# Tuning a nanobody against the nuclease YajD

The target is YajD, a putative HNH nuclease from Bacilli.

Target sequence: MPMMKICKCGKIIPIDKRRCSYCDKENPEKYNNKIRHERYDKLRRNKQSKSFYNSKAWRMTRVSALSRDNYLCVHCLLDGHILPAEEVDHIIPIKVDWGKRLSLDNLQSLCFKCHRVKTRADKLKYKELQV

Starting nanobody, numbered sequentially along the chain: QVQLVESGGGSVQAGGSLRLSCAASGTLSSSYVVGWFRQAPGKEREGVAALFGSNGGTYYADSVKGRFTVSLDNAKNTVYLQMNSLKPEDTALYYCAAIDYRYGSYSPENAYKYWGQGTQVTVSA

Predicted structure:
């Protein structure tokens, strides 16, 4: 059974809603337009990223970064371990700075574990990217 | 086998320079990876720099980038760490380490194989 709560106006609503239909109608079009704009921007960024990672320019640059890094995970090198690279990571993510997407000094070769750790750290670091 | 001996440590004031040497007793092939590490009292050992014998490539920790330079003298079978603009936080025991690594010859140990005994660097304010 779904959990229920009381809206500020006194109506009983499902716990996953913030307001009843009366309280929510104050700005229905503004709320819907905001969600529509956020969905469009996210889809556009995803399409751009997908196209970039399939590009010839990226494939050539990725090989250059791997070769520079001797095909080793450079984070593991500084931890005293010798592990093969499996990914080439953007130090500053392309969604944060598109202009550095092909800059070798913004690239590092990582194993899967270090890449996952770095990706998680990036989500926290850039989570609050605000305008 | 390969033995590594560090030298060139000492005391220096902040802003000064030191050059550490890592002499290998055996021949370092072009496929060797050499790393410099340091450990301050009460801290974990951390990597400082790496050098790839295969292509001369180098990698540096962010804390030393622009101040430290690693290089190889093949004729002397010696790797150097030039440390400039030294800071008190660079105070540590410095180690060199090496392994013969070729892409596709993955080692089960996944670690640097040969280690020196270390040389002390002390930077006073």
């Amino acid at each position: 059974m779904p959990m229920m709560k009381i809206c500020k106006c006194g109506k009983i609503i499902p716990i996953d809603k913030r307001r009843c239909s009366y309280c929510d109608k104050e700005n229905p079009e503004k709320y819907n337009n905001k969600i529509r704009h956020e969905r469009y921007d996210k889809l556009r960024r995803n399409k751009q990223s997908k196209s970039f990672y399939n590009s010839k320019a990226w494939r050539m640059t990725r090989v250059s970064a791997l070769s520079r890094d001797n095909y080793l995970c450079v984070h593991c090198l500084l931890d005293g371990h010798i592990l093969p690279a499996e990914e080439v990571d953007h130090i500053i993510p392309i969604k944060v700075d598109w202009g550095k997407r092909l800059s070798l000094d913004n690239l590092q070769s990582l194993c899967f574990k270090c890449h996952r750790v770095k990706t998680r750290a990036d989500k926290l670091k850039y989570k609050e990217l605000q305008v | 086998q390969v033995q590594l001996v560090e030298s060139g440590g000492g005391s220096v004031q902040a802003g000064g320079s030191l050059r550490l040497s890592c002499a290998a007793s055996g021949t370092l092939s072009s496929s060797y990876v050499v790393g410099w590490f340091r450990q301050a009292p009460g801290k974990e050992r951390e990597g400082v720099a790496a050098l790839f014998g295969s292509n001369g490539g180098t990698y540096y920790a962010d804390s030393v980038k622009g101040r430290f330079t690693v290089s190889l003298d093949n004729a002397k079978n010696t790797v150097y760490l030039q440390m400039n603009s030294l800071k008190p936080e660079d105070t540590a025991l410095y180690y060199c380490a090496a392994i013969d690594y070729r892409y596709g010859s993955y080692s089960p140990e996944n670690a640097y194989k040969y280690w020196g005994q270390g040389t002390q660097v002390t930077v006073s304010a």

All structures here, and all verdicts on whether a mutation strengthens, weakens or maintains binding, are computed rather than measured.

## Step 1: Gly53 to Ser

The binder's Gly53, in CDR2, has no lasting contact with the target. Does mutating it to Ser make a difference?

Predicted binding is improved, and this design becomes the template for further mutations. Ser53 has no lasting contact either, but other residues rearrange. Binder Tyr59 gains a hydrogen bond to target Asp69, and binder Phe52 reaches target Leu72, while a few other contacts disappear. Serine is less flexible than glycine, so it may help by steadying the loop.

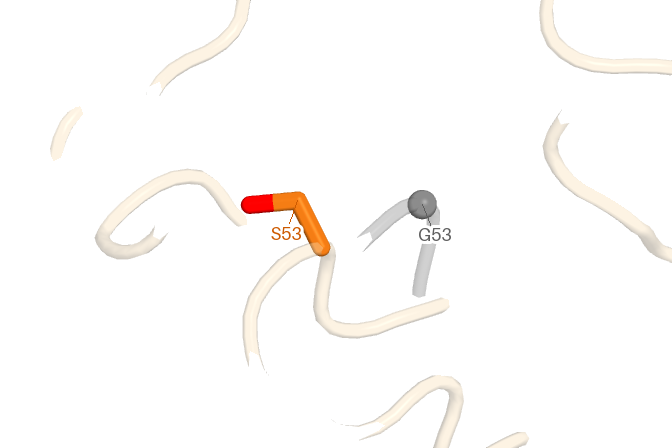
Gly53 to Ser, with the old residue in gray and the new in orange; target residues, blue in close-ups, are too distant to appear here. Here and below, any dashes link polar atoms that lie close in one sampled model; a bond that most other predictions lack is treated as absent in the text.

## Step 2: Tyr101 to Val

In CDR3, Tyr101 hydrogen-bonds to target Asn70 and rests against both it and target Leu72. What happens when Val takes its place?

Predicted affinity falls, so the template keeps Tyr101. Val touches only target Leu72, and binder Ser54 also loses its hydrogen bond to target Asn70. The likely cost is that this polar target residue loses partners and gets no replacement.

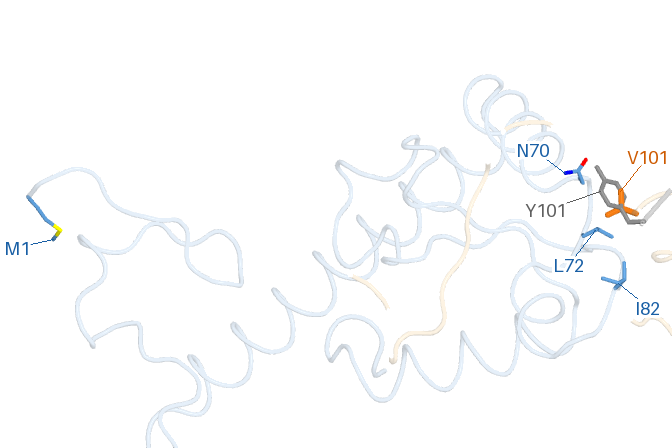
Tyr101 to Val, with target Asn70, Leu72 and Ile82.

## Step 3: Phe52 to Met and Tyr112 to Trp

Phe52 in CDR2 lies against target Asp69, Asn70, Leu72 and Leu77. Tyr112 in CDR3 hydrogen-bonds to the backbone of target Leu77 and touches target Leu77, Gly80 and Ile82. How does the binder fare with Met52 and Trp112?

It is far inferior by the score, and neither mutation is kept. Met52 no longer reaches target Leu77, whereas Trp112 reproduces the tyrosine's contacts. The flexible methionine or the bulkier tryptophan could be a poor fit, but their effects cannot be separated.

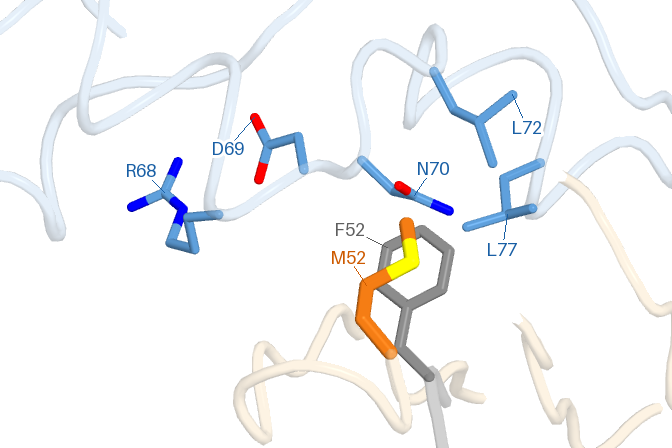
Phe52 to Met, with target Asp69, Asn70, Leu72 and Leu77.

## Step 4: Phe52 to Thr and Tyr101 to Val

The rings of binder Phe52 and Tyr101 both touch target Asn70 and Leu72, and Phe52 also covers target Asp69 and Leu77. What if Phe52 becomes Thr while Tyr101 becomes Val?

Predicted affinity rises, and both mutations join Ser53 in the template. Thr52 hydrogen-bonds to the backbone of target Arg68, sits against target Asp69 and uses its own backbone to bond with target Asn70. Val101 touches that same asparagine, and binder Tyr59 gains a hydrogen bond to target Arg68, although binder Ser54 and Asn55 lose their bonds to the target.

Since Val101 alone is unfavorable in step 2, the gain points to Thr52, at least alongside Val101. A small polar side chain probably suits this polar stretch better than a ring does.

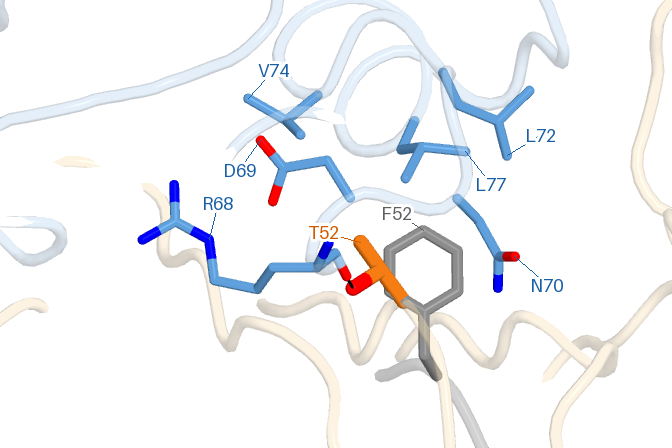
Phe52 to Thr, with target Arg68, Asp69, Asn70 and Leu72.

## Step 5: Gly57 to Ala

The backbone of Gly57, in CDR2, hydrogen-bonds to the backbone of target Arg68. What does the extra methyl group of Ala do?

Predicted binding is reduced, and Gly57 stays. Ala57 only grazes target Arg68, and binder Thr52 loses its hold on target residues 68 to 70. New hydrogen bonds from binder Ser54 and Asn55 evidently do not compensate. Glycine may allow a close approach or a backbone shape that alanine resists.

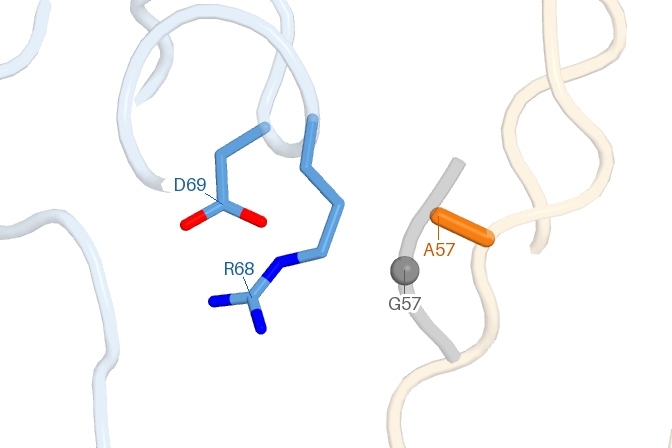
Gly57 to Ala, beside target Arg68 and Asp69.

## Step 6: Asn110 to Ser and Tyr112 to Asp

In CDR3, Asn110 shares a backbone hydrogen bond with target Ile82 and leans on target Leu83, while Tyr112 covers target Leu77, Gly80 and Ile82. How do the smaller Ser110 and Asp112 compare?

Predicted affinity falls sharply, and the pair is discarded. Neither new residue stays in contact with the target. A charged aspartate seems ill suited to this hydrophobic patch, though the serine may share the blame.

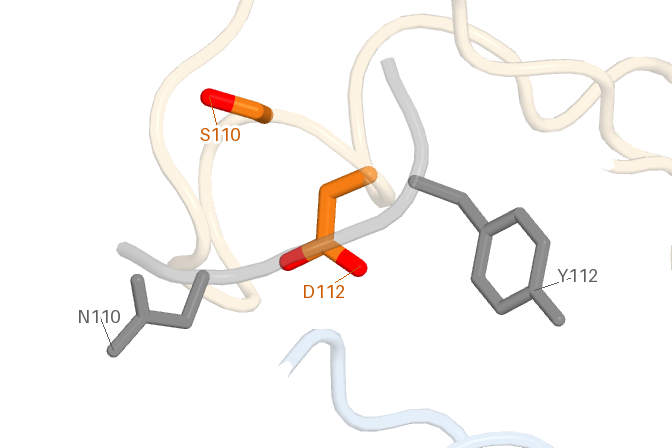
Asn110 to Ser and Tyr112 to Asp, with the old binder overlaid on the new pose and no target residue near enough to draw.

## Step 7: Ala50 to Leu and Ser53 to Tyr

Within CDR2, Ala50 only brushes target Leu77 and Leu78, and Ser53 only brushes target Arg68 and Asn70. What comes of enlarging them to Leu and Tyr?

The result is much inferior by the score, so the template stands. Leu50 settles against both target leucines, but Tyr53 finds no stable partner. The backbone bond from the binder's framework Gly47 to target Leu78 disappears, as do the contacts of binder Thr52 with target Asp69 and Asn70. Bulk at either site may displace these neighbors.

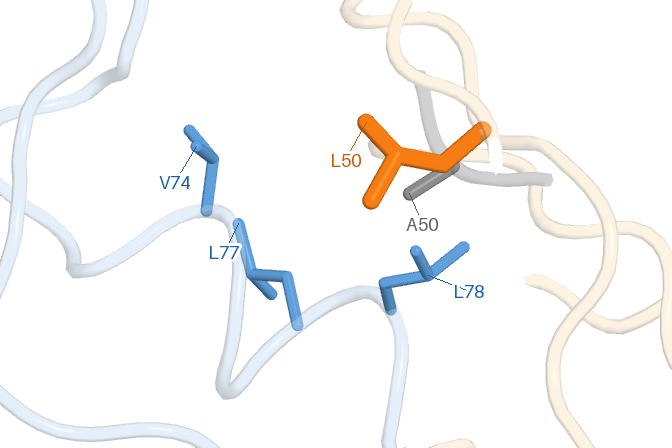
Ala50 to Leu, facing target Val74, Leu77 and Leu78.

## Step 8: Val101 to Leu and Asn110 to Ile

Binder Val101 touches target Asn70, and binder Asn110 meets target Leu83 and the backbone of target Ile82. How does a more hydrophobic CDR3, with Leu101 and Ile110, perform?

Predicted binding is greatly reduced, and both mutations are dropped. Leu101 adds contact with target Leu72. Ile110 keeps the backbone bond, but leans on target Ile82 instead of Leu83. These modest changes do not explain so large a loss.

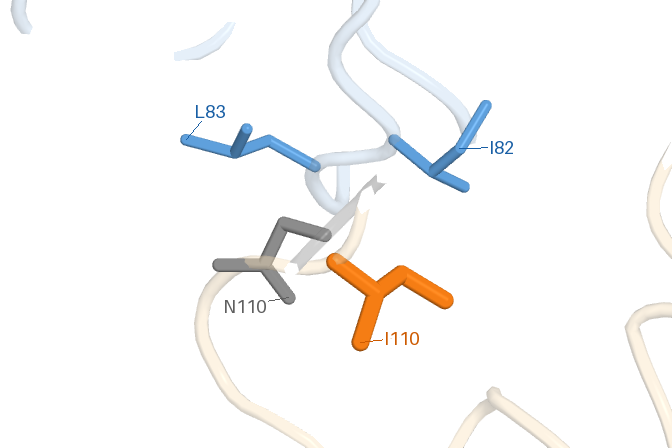
Asn110 to Ile, with target Ile82 and Leu83.

## Step 9: Ser31 to Val

Ser31, in CDR1, makes only glancing contact with target Asn70. Does a Val there matter?

Predicted affinity falls, so Ser31 remains. Val31 is just as marginal a contact, but the hydrogen bonds from binder Thr52 to target Asn70 and from binder Tyr59 to target Arg68 are lost. The effect looks indirect, perhaps a nudge to CDR2 from the branched side chain.

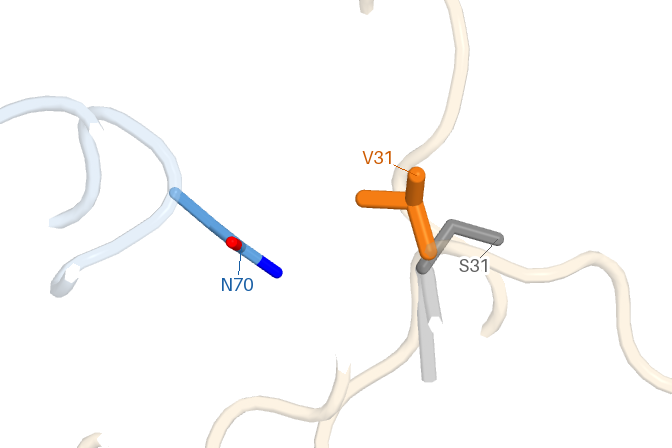
Ser31 to Val, near target Asn70.

## Step 10: Ala50 to Ile

Binder Ala50 scarcely reaches target Leu77 and Leu78. What happens when it becomes Ile, with no other mutation?

Predicted binding is essentially unchanged, and the template retains Ala50. Ile50 contacts target Val74, Leu77 and Leu78, so there is room for it, yet the added contact brings no clear benefit. This tolerance casts some suspicion on Tyr53 in step 7, although Leu and Ile differ in shape.

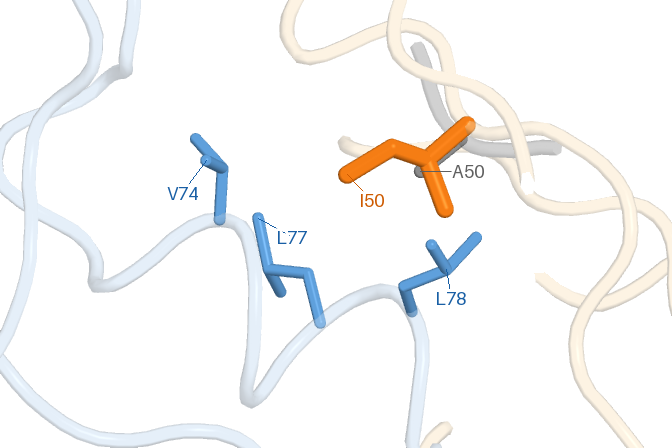
Ala50 to Ile, facing target Val74, Leu77 and Leu78.

## Step 11: Ser53 to Leu and Tyr106 to Pro

Binder Ser53 skims target Arg68 and Asn70, and Tyr106 in CDR3 has no persistent target contact in the template. What is the effect of Leu53 together with Pro106?

By the score the pair is far inferior, and it is set aside. The binder shifts on the target, with Pro106 touching target Leu72 and Leu53 making no lasting contact. Binder Ser54 and Asn55 gain hydrogen bonds, but binder Thr52 lets go of target Arg68 and Asp69. Either mutation might cause this by reshaping its loop.

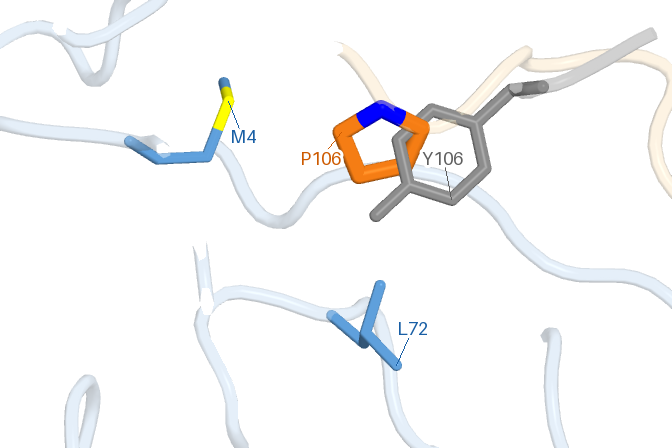
Tyr106 to Pro, with target Met4 and Leu72 and the old binder overlaid on the new pose.

## Step 12: Tyr112 to Val

Binder Tyr112 spans target Leu77, Gly80 and Ile82 and hydrogen-bonds to the backbone of that leucine. How does a compact, hydrophobic Val do in its place?

Predicted affinity falls steeply, and Tyr112 is retained. Val112 makes no stable target contact, and binder Asn110 also detaches from target Ile82 and Leu83. Hydrophobicity alone appears insufficient: valine lacks both the reach and the hydrogen-bonding group of tyrosine.

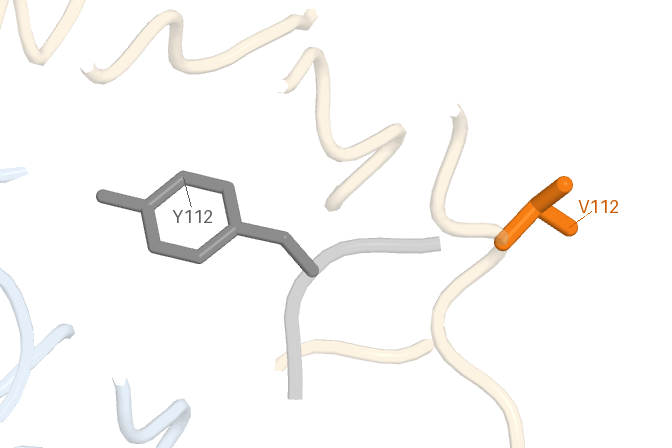
Tyr112 to Val, with the old binder overlaid on the new pose and no target residue within drawing range.

## Step 13: Tyr106 to Pro

Binder Tyr106 has no consistent partner on the target. What does mutating it to Pro do when Ser53 is left alone?

The design is about level with the template by the score, and is not adopted. Pro106 now rests on target Leu83 and Pro84. Because proline alone is tolerated, the loss in step 11 probably stems from Leu53 or from the combination.

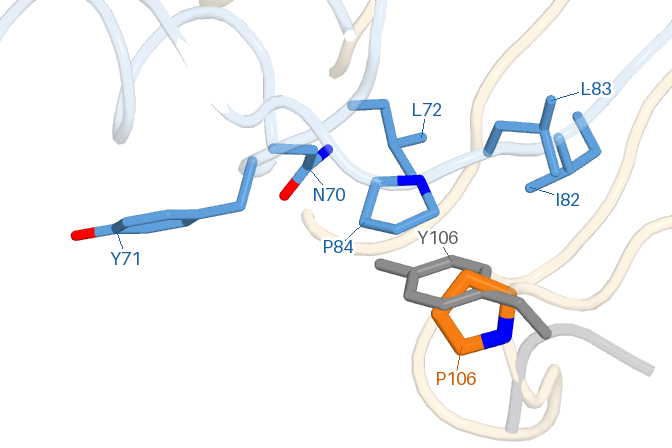
Tyr106 to Pro, with target Leu72, Ile82, Leu83 and Pro84.

## Step 14: Thr52 to Tyr

Binder Thr52 hydrogen-bonds with target Arg68 and Asn70 and touches target Asp69. How does Tyr, which carries its hydroxyl on a ring, compare?

Predicted binding is strongly reduced, so Thr52 stays. Tyr52 bonds to the backbone of target Asp69 and covers the surface that Phe52 covers before step 4, but the threonine's hydrogen bonds are gone, along with the one from binder Tyr59 to target Arg68. A ring here seems to obstruct the polar network despite touching more of the target.

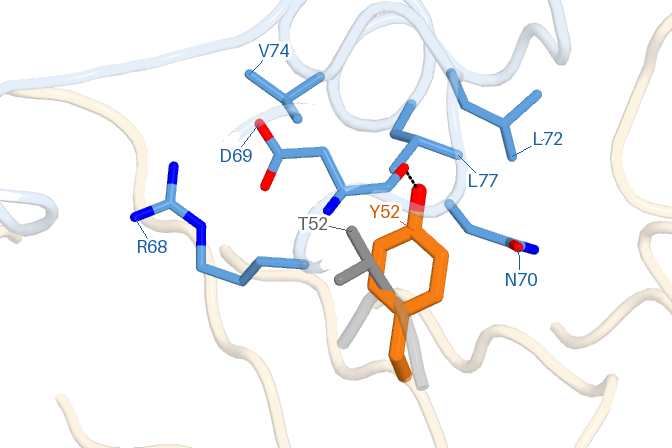
Thr52 to Tyr, with target Arg68, Asp69, Asn70, Leu72 and Leu77.

## Step 15: Tyr59 to Ile

In CDR2, Tyr59 hydrogen-bonds to target Arg68 and Asp69 and lies against target Asp69 and Val74. What follows from replacing it with Ile?

Predicted affinity falls, and the template keeps Tyr59. Ile59 meets target Val74, Leu77 and Leu78, but its side chain cannot form hydrogen bonds. The hydrophobic contact it gains apparently counts for less than the polar contact it gives up.

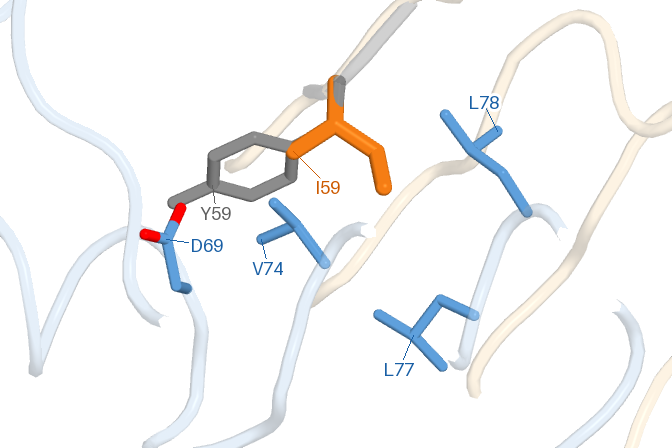
Tyr59 to Ile, with target Asp69, Val74, Leu77 and Leu78 and the old binder overlaid on the new pose.

## What the predictions favor

The best design is the template from step 4, carrying Phe52 to Thr, Gly53 to Ser and Tyr101 to Val. It is far superior to the starting nanobody by the score, and its interface is modelled with confidence.

Final sequence: QVQLVESGGGSVQAGGSLRLSCAASGTLSSSYVVGWFRQAPGKEREGVAALTSSNGGTYYADSVKGRFTVSLDNAKNTVYLQMNSLKPEDTALYYCAAIDVRYGSYSPENAYKYWGQGTQVTVSA

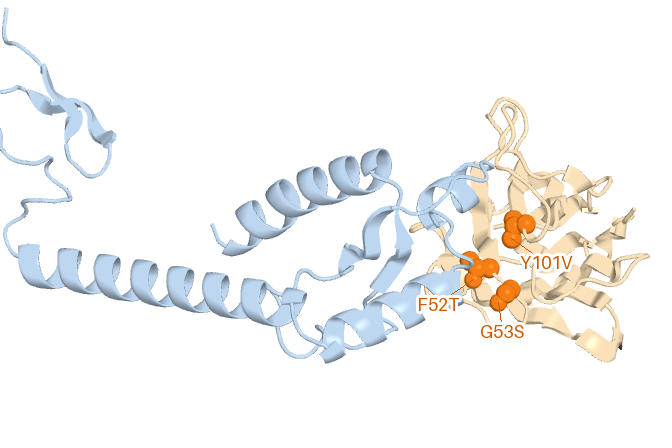
The final complex, with the target in pale blue, the binder in pale orange and the mutated side chains as orange spheres.

Against the target's polar Arg68, Asp69 and Asn70, the predictions favor a close-fitting, hydrogen-bonding CDR2. That means a small polar Thr at binder position 52, Gly at 57 and the ring and hydroxyl of Tyr at 59. Binder Ser53 and Ser31 seem to support this arrangement indirectly, and Val101 is favored only in company with Thr52.

Along the target's largely hydrophobic stretch from Leu77 to Leu83, they favor a long aromatic side chain that also bonds to the backbone, as binder Tyr112 does. Binder Asn110 and Gly47 add backbone hydrogen bonds there, although neither is tested alone.

The predictions argue against a ring at binder position 52, a short side chain at 112, and the nonpolar replacements tried at 31, 57 and 59. Bulk at 53 is probably unfavorable too. Ile50 and Pro106 are each tolerated without clear gain, so preserving the hydrogen-bond network appears to matter more for predicted binding than covering extra hydrophobic surface.